Changes to a nanobody against 8-oxo-dGTP diphosphatase

The starting design was a 112-residue nanobody docked against 8-oxo-dGTP diphosphatase from Pseudomonadota. All structures and binding effects described here were computed, and none was measured in a laboratory. Residues are numbered sequentially along each chain, without an antibody numbering scheme.

Target sequence: MIVVCGIVRKNSGLIICRRKKKPYESYWEFPGGKLEKGETKRQCLNRELGEELDIRVSIDRFFTVVSHNYDGVNIHLFCYLCSYLRGTIRLTEHQSFAVIRYSELLRFKLLEGNVKIAKKLKYLKFIN

Starting design: EVQLVESGGGLVQAGGSLRLSCVASGIDIETDAIAWYRQPPGNERDWVATIYLTAIAYADSVKGRFTVSRDNAKNTLYLQMNSLEPEDTATYYCWDDDTQIWGQGTLVTVSS

Predicted starting complex, target first:
């Protein structure tokens, strides 16, 4: 399964979202969603950020791909660096959000695939 | 200008091996996110593998059989395909995420 997510810089922090539904209710994740037929990964990310957060971003560049098995399903998570452009965050799929510094990410209960991304951000000091 | 040129496709029997090459110009294969895709006859393009810096991922259907690698001095991406199956028959494409440029493709046919 191909999933796309965005590391969205807003002000001096990154947007992370708290899951509303099972499985992994109340875990934190970077916003995104499953790739649909006929769309590119960048198109998918723009669509998902619009649907889930009601925001627009610039997709600045590819950051990484991480793979993780969630309950027998292999997820290939393609992650992009993004900059917030406009919109008031309005949640449709998540119960809450936070804007936090990359150094604080590992203090949150992240989905395991997102833990891999957070560790890479910390290692690279990418968003100092 | 950015160009990606695939080569190494051909006809191979099931169980066989083949190595594809993608020669890049106008980009630096070492620092760009580069991928292999394939298009089976009559189907959409499917993701095969991605390499970016130290990050590598494979589609489930090829993991353990295919290996992506690169030669930075030659600005070339490789796809080593082992234990080929008839379902691997496709046109294989190289793709650069940063520029969104596709190569022209190379045809791989796996006979039973």
């Amino acid at each position: 399964m191909i999933v796309v997510c965005g590391i969205v810089r807003k002000n001096s922090g990154l947007i992370i979202c708290r899951r509303k539904k099972k499985p992994y209710e109340s875990y934190w994740e970077f916003p995104g969603g499953k790739l649909e037929k006929g769309e590119t990964k960048r198109q998918c990310l723009n669509r998902e950020l619009g649907e889930e957060l009601d925001i627009r971003v610039s997709i600045d560049r590819f950051f990484t791909v991480v793979s993780h098995n969630y309950d027998g399903v292999n997820i290939h998570l393609f992650c992009y660096l993004c900059s917030y452009l406009r919109g008031t965050i309005r949640l449709t799929e998540h119960q809450s959000f936070a804007v936090i510094r990359y150094s604080e990410l590992l203090r949150f209960k992240l989905l395991e695939g997102n833990v891999k991304i957070a560790k890479k951000l910390k290692y690279l000091k990418f968003i100092n | 200008e950015v160009q990606l040129v695939e080569s190494g496709g051909g006809l191979v029997q099931a169980g066989g091996s083949l190595r594809l090459s993608c020669v890049a110009s106008g980009i630096d294969i070492e620092t760009d996110a580069i991928a292999w895709y394939r298009q089976p006859p009559g189907n959409e393009r499917d993701w095969v593998a991605t390499i970016y810096l130290t990050a590598i991922a494979y589609a489930d259907s090829v993991k353990g059989r295919f290996t992506v690698s690169r030669d930075n001095a030659k600005n070339t991406l490789y796809l080593q395909m082992n234990s080929l199956e008839p379902e691997d028959t496709a046109t294989y494409y190289c793709w650069d995420d940063d520029t969104q440029i596709w190569g022209q493709g190379t045809l791989v046919t796996v006979s039973s």

The nanobody lay across the target's strands. Its framework Trp47 packed on the target's Ile2, His76 and Phe78, while Ala33 in CDR1 and Thr50, Tyr52 and Ala57 in CDR2 together covered the target's Phe62, Phe63, Val65 and Phe78. Binder Asp97, in CDR3, formed a salt bridge with the target's helical Arg42 and a hydrogen bond to its Tyr80. Further hydrogen bonds joined binder Tyr37 to target Lys41, binder Asp60 to target Asn74 and His76, and the backbone of binder Tyr58 to that same histidine.

Step 1. I34L with Y52F was predicted to bind better than the starting design. Binder position 34, in CDR1, had no steady target contact with either side chain. Phe52 kept the tyrosine's packing on the target's Phe62 and Phe63 and added Arg61. A ring without a hydroxyl may suit this patch, though the gain could have come from either change. The pair became the running best.

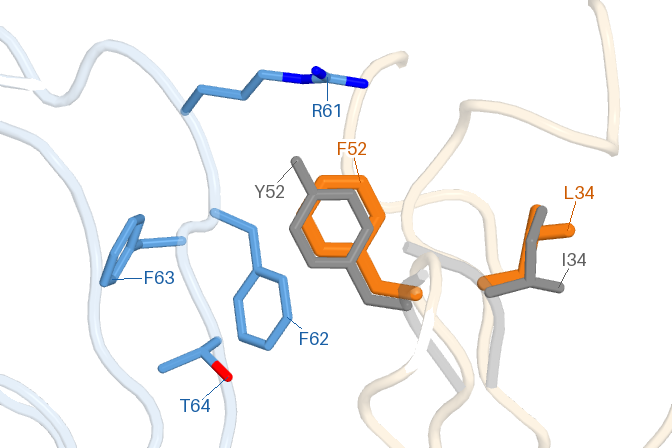
Y52F and I34L are shown with target Arg61, Phe62, Phe63 and Thr64, with old side chains in gray, new ones in orange and target residues in blue. Dashes in these pictures mark polar contacts in a single prediction; some don't hold up in repeat predictions, and the text doesn't count them.

Step 2. With F52I and Y58S, the modelled interaction got much weaker. Ile52 still met the target's Phe62 and Phe63 but no longer Arg61, and binder position 58 only grazed target His76 before and after. Binder Asp97 gained packing on Phe62, but Arg61 lost its backbone hydrogen bond from binder Thr31 and its salt bridge with binder Asp98. A branched chain may be a poor substitute for a flat ring here.

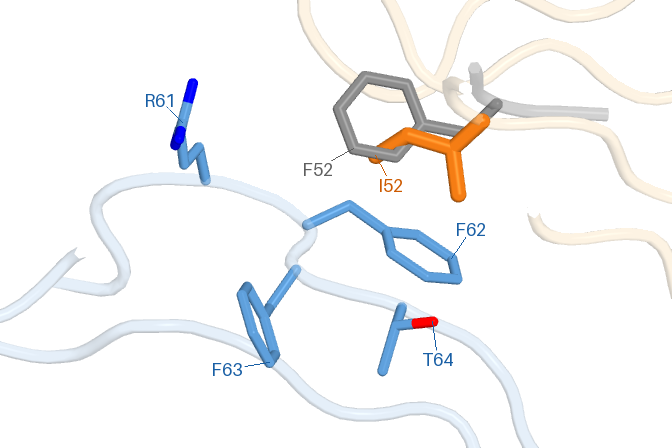
F52I is shown beside target Arg61, Phe62, Phe63 and Thr64.

Step 3. D32Y and D98F were expected to reduce affinity sharply, and the binder had no reliable placement. Its Asp32 in CDR1 had brushed the target's Arg61, and its Asp98 in CDR3 had formed a salt bridge with it. Trading both acids for bulky rings probably removed a useful charge match.

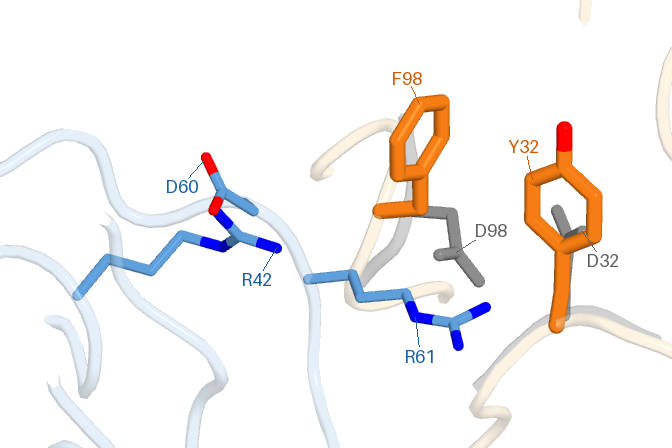
D98F and D32Y are shown with target Arg42, Asp60 and Arg61.

Step 4. F52E with A55D scored far below the running best in the prediction, again without a dependable pose. Binder Phe52 had rested on the target's Arg61, Phe62 and Phe63, and binder Ala55 had lightly touched its Thr64, Val65 and Lys120. Despite the basic residues nearby, these CDR2 carboxylates may have been costly to bury against nonpolar surface.

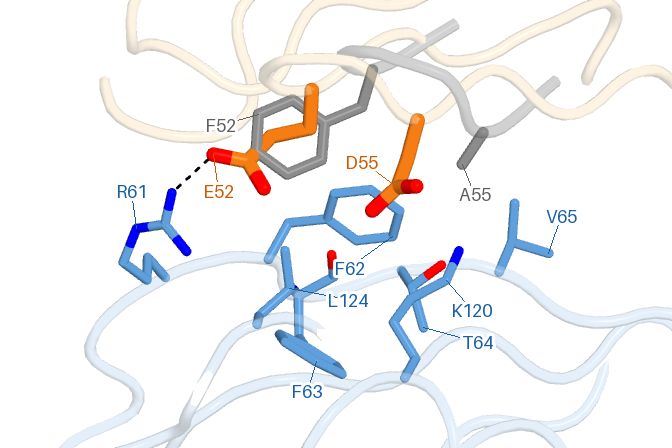
F52E and A55D are shown with target Arg61 through Val65, Lys120 and Leu124.

Step 5. A33V and F52M were predicted to diminish binding greatly, leaving the complex undefined. Both binder positions had packed on the target's Phe62. Although the new side chains were hydrophobic, valine may have crowded that ring, or flexible methionine may have matched it less well than phenylalanine.

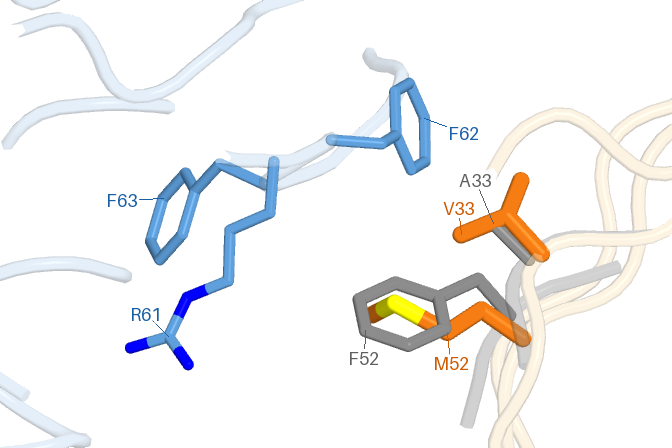
F52M and A33V are shown against target Arg61, Phe62 and Phe63.

Step 6. The variant with T31D and A55M was predicted to bind far worse, and no trustworthy pose emerged. Binder Thr31, in CDR1, had made a backbone hydrogen bond to the target's Arg61. Methionine may have been too long for the space by the target's Thr64, Val65 and Lys120, but the old contacts did not settle the cause.

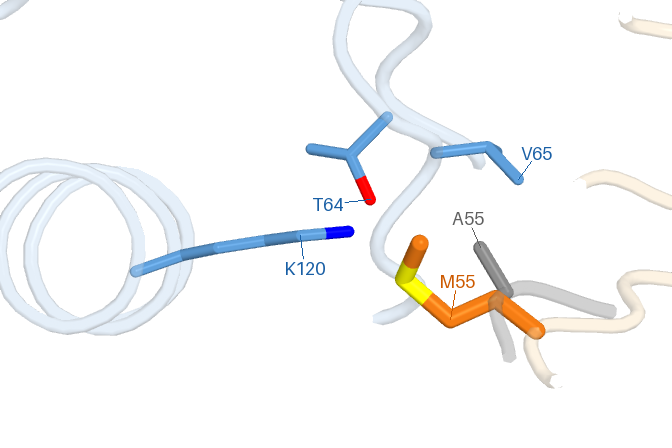
A55M is shown near target Thr64, Val65 and Lys120, with the variant laid onto the earlier design's pose.

Step 7. F52Y and D97N made the modelled interaction much weaker, with no credible docking. Binder Asp97 had held the target's Arg42 by a salt bridge and a backbone hydrogen bond, and had both packed on and hydrogen-bonded to its Tyr80. Asparagine has a similar shape but no charge. Since the starting design had accommodated Tyr52, the lost charge was the likelier cause.

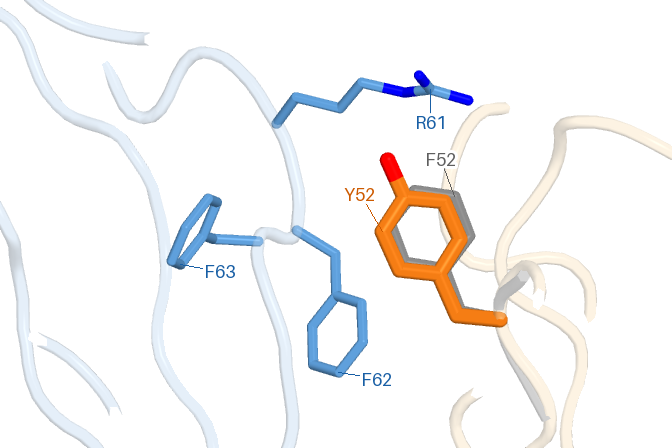
F52Y is shown by target Arg61, Phe62 and Phe63, with the variant laid onto the earlier design's pose.

Step 8. T31N with D97N was also expected to reduce affinity greatly. The binder could not be placed with confidence, so its former links from Thr31 to target Arg61 and from Asp97 to target Arg42 and Tyr80 had no clear counterparts. Seeing D97N fare alike with a different partner strengthened the case for a charge at 97, without isolating it.

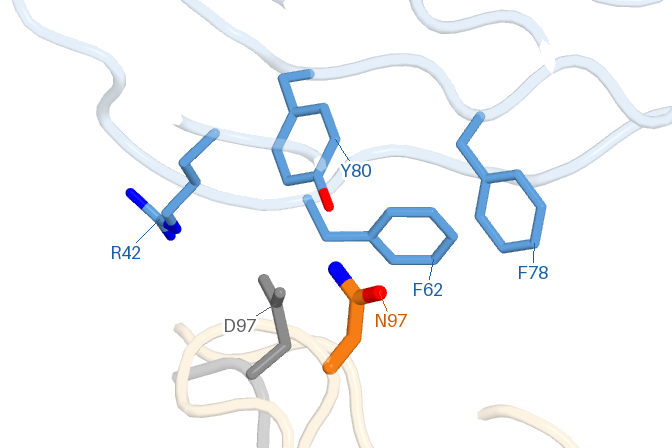
D97N is shown with target Arg42, Phe62, Phe78 and Tyr80.

Step 9. D32H and F52Y left predicted binding about the same. Binder His32 lost the aspartate's faint touch on the target's Arg61, while Tyr52 hydrogen-bonded to that arginine and kept the packing on target Phe62 and Phe63. Either ring therefore seemed acceptable at 52, and the acid at 32 dispensable. The running best was retained.

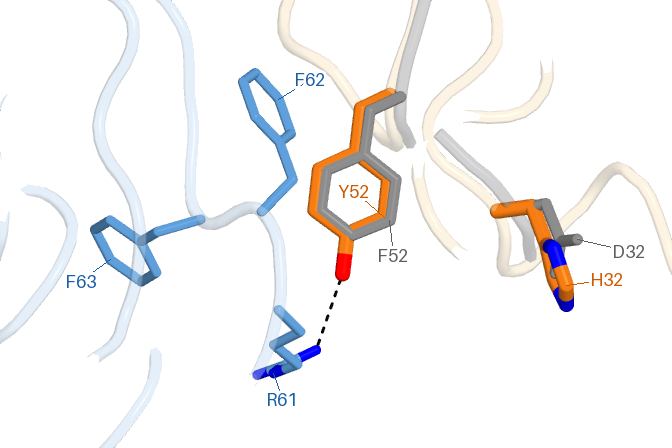
F52Y and D32H are shown beside target Arg61, Phe62 and Phe63.

Step 10. Combining F52Y with D97F was predicted to diminish binding severely. The nanobody docked differently, with its Tyr52 on the target's Phe62 and Phe78. Its Phe97, unable to form a salt bridge, left the target's Arg42 and Tyr80 for Ile2, His76 and Phe78. This suggested that the aspartate had helped fix the binder's orientation.

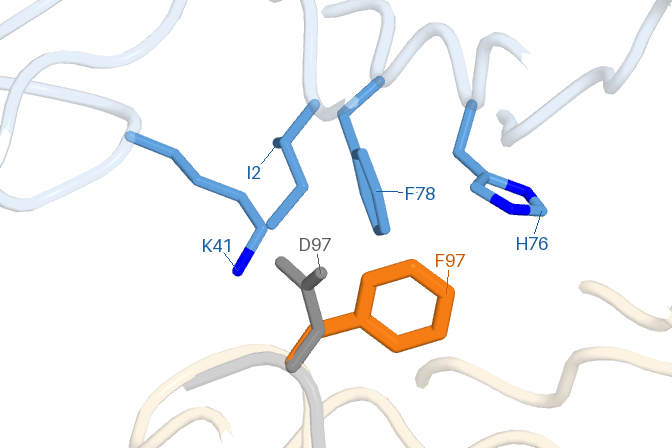
D97F is shown with target Ile2, Lys41, His76 and Phe78, with the old binder laid onto the new pose.

Step 11. A33K and Q100H gave a far weaker modelled interaction and no convincing pose. Binder Ala33 had packed on the target's Phe62, while Gln100 in CDR3 had only skimmed the target's Arg42. A long, charged lysine was probably hard to fit against the aromatic ring.

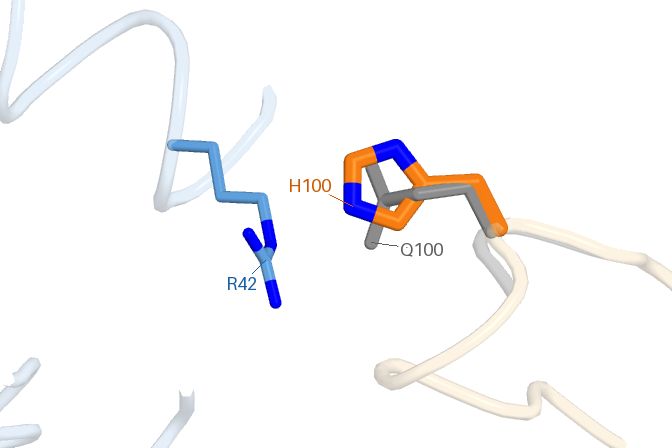
Q100H is shown near target Arg42, with the variant laid onto the earlier design's pose.

Step 12. A33L with T50N was predicted to bind much worse. Binder Ala33 and Thr50 had both packed on the target's Phe62, with Thr50 also reaching its Phe78. The nanobody now sat elsewhere, with Leu33 on the target's Trp28 and Ala98, and Asn50 hydrogen-bonded to the backbone of target Val99. As with valine and lysine, a larger residue at 33 may not have fitted the original site.

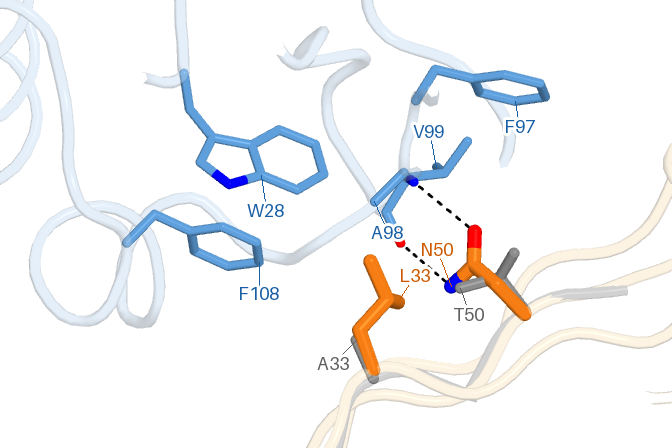
A33L and T50N are shown with target Trp28, Phe97, Ala98, Val99 and Phe108, with the old binder laid onto the new pose.

Step 13. I56T and D97E scored far below the running best in predicted binding. Binder position 56, in CDR2, stayed without steady target contact. Glu97 kept the aspartate's interactions with the target's Arg42 and Tyr80 and added packing on its Phe62, yet binder Thr31 and Phe52 both lost hold of target Arg61. The longer acid may have nudged the binder, so charge alone might not suffice.

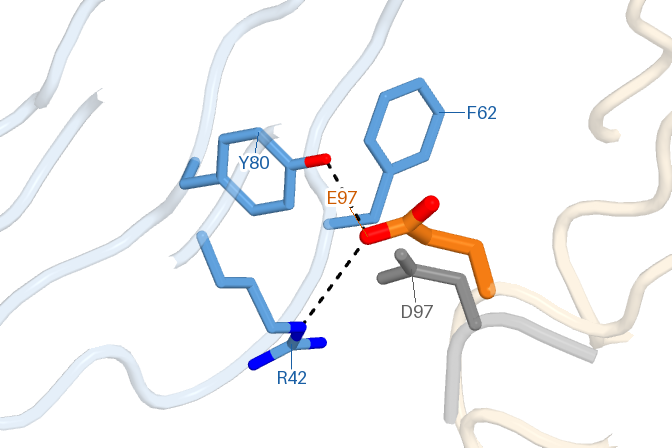
D97E is shown with target Arg42, Phe62 and Tyr80.

Step 14. D28N with L53R was predicted to boost binding. Binder position 28, in CDR1, had no steady target contact before or after. In CDR2, Leu53 had none either, whereas Arg53 brought a positive charge close to the target's Arg61, and binder Phe52 stopped packing on that arginine. These contacts did not explain the gain. Both changes were carried forward in the new running best.

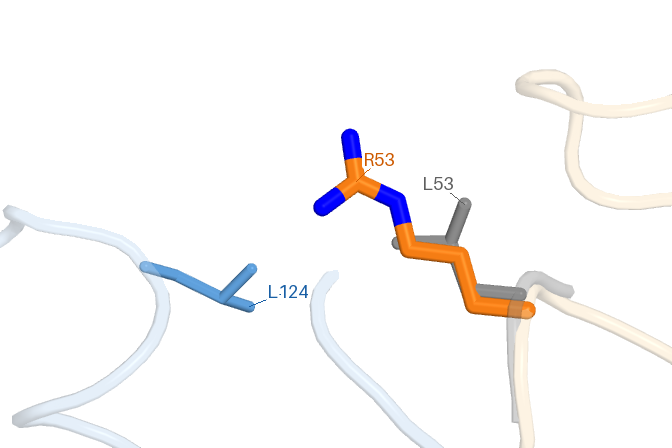
L53R is shown with target Leu124.

Step 15. T31I and Q100E were expected to reduce affinity relative to the new running best. Binder Thr31 had by now only brushed the target's Arg61, and Ile31 made a backbone hydrogen bond to it. Binder Glu100 packed on the target's Arg42, which glutamine had scarcely reached, and binder Asp98 gained a salt bridge there. The added contacts left the decline unexplained.

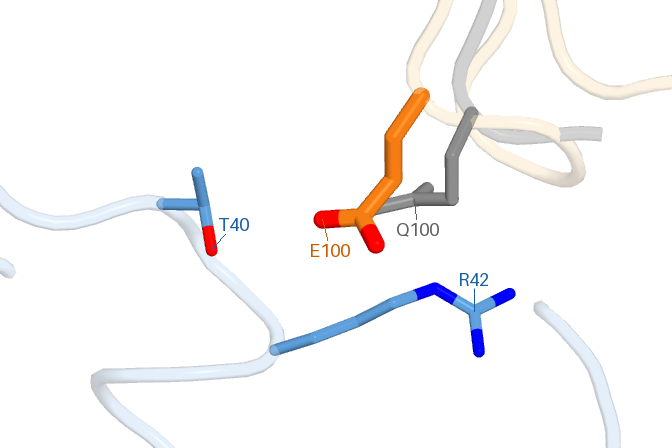
Q100E is shown beside target Thr40 and Arg42.

Step 16. With A55I and Y58N, the modelled interaction weakened greatly. Binder Ile55 packed on the target's Val65, which alanine had only grazed, and binder Gln100 gained packing on target Arg42. Asn58 preserved the backbone hydrogen bond to the target's His76. Crowding at 55 or loss of the ring at 58 was possible, but neither was evident from the contacts.

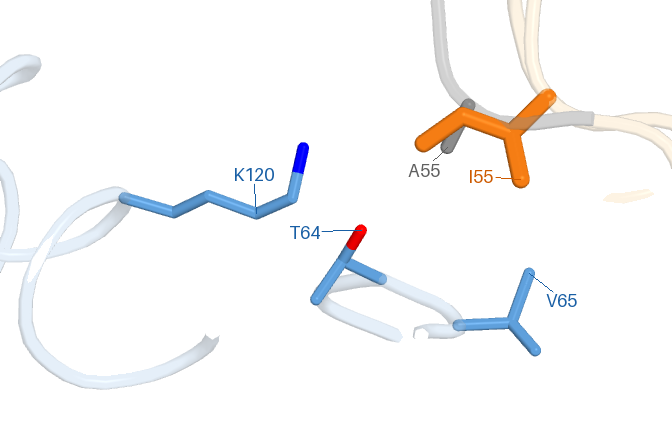
A55I is shown with target Thr64, Val65 and Lys120.

Step 17. R53T with Y58D was predicted to bind worse. Binder Thr53 removed the like charge near the target's Arg61 and lightly touched its Lys120. Binder Asp58 barely reached the target's His76, losing the backbone hydrogen bond. That loss may have contributed, though Asn58 had kept the bond in a variant that also fell back.

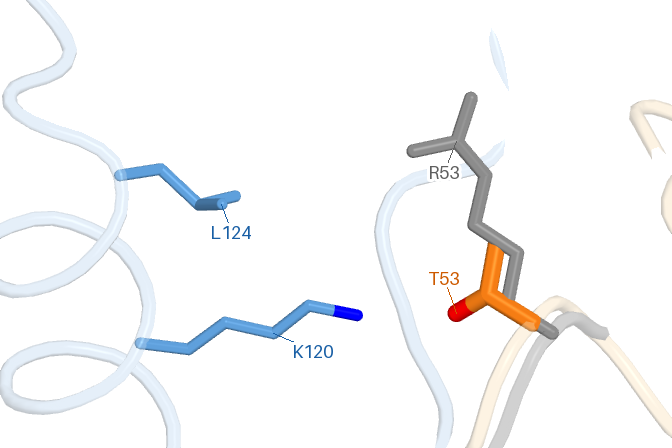
R53T is shown with target Lys120 and Leu124.

Step 18. F52V and R53Y were predicted to diminish binding markedly. Binder Val52 packed on the target's Thr64 instead of Phe62 and Phe63, and Tyr53 found no steady contact. Binder Thr50 picked up Phe62, but Tyr58 lost its backbone hydrogen bond to target His76. Valine was probably too small to stand in for the ring.

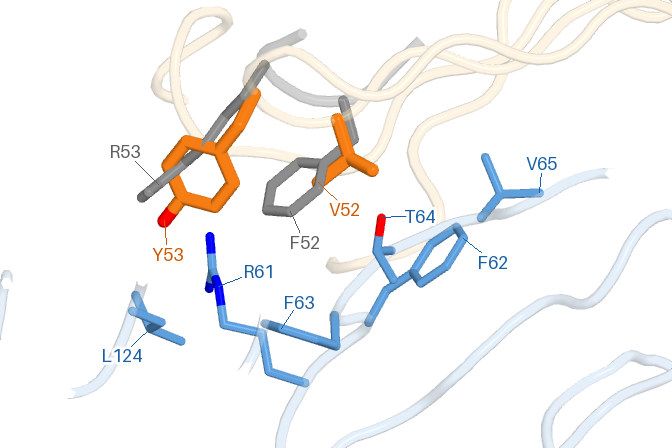
F52V and R53Y are shown with target Arg61 through Val65 and Leu124.

The best design overall came from step 14 and carried D28N, I34L, Y52F and L53R. It had a confidently modelled interface and was predicted to bind far better than the starting design.

Final design: EVQLVESGGGLVQAGGSLRLSCVASGINIETDALAWYRQPPGNERDWVATIFRTAIAYADSVKGRFTVSRDNAKNTLYLQMNSLEPEDTATYYCWDDDTQIWGQGTLVTVSS

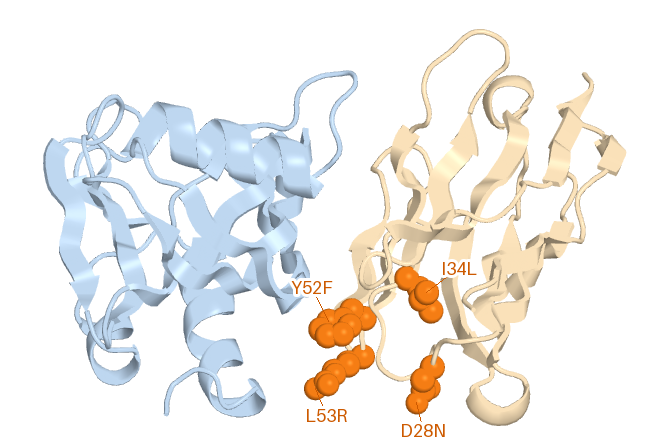
The whole final complex is shown with the target in pale blue, the binder in pale orange and the side chains that differ from the start as orange spheres.

Because changes always came in pairs, the preferences of single positions remain inferences. The predictions favored a binder with an aromatic ring at 52 against the target's Phe62 and Phe63, a small alanine at 33 beside Phe62, and an aspartate at 97 engaging the target's Arg42 and Tyr80. The best design also kept binder Asp98 paired with target Arg61, a compact Ala55, and Tyr58 at the target's His76. Its Thr50 lay on target Phe78. Binder Tyr37, Trp47, Ala57 and Asp60 supplied further contacts but were never varied.

The predictions argued against nonaromatic residues at binder position 52, larger ones at 33 or 55, and replacing Asp97 or Tyr58. Extra contacts alone were a poor guide to predicted binding, which was best served by keeping the aromatic packing and its flanking salt bridges together.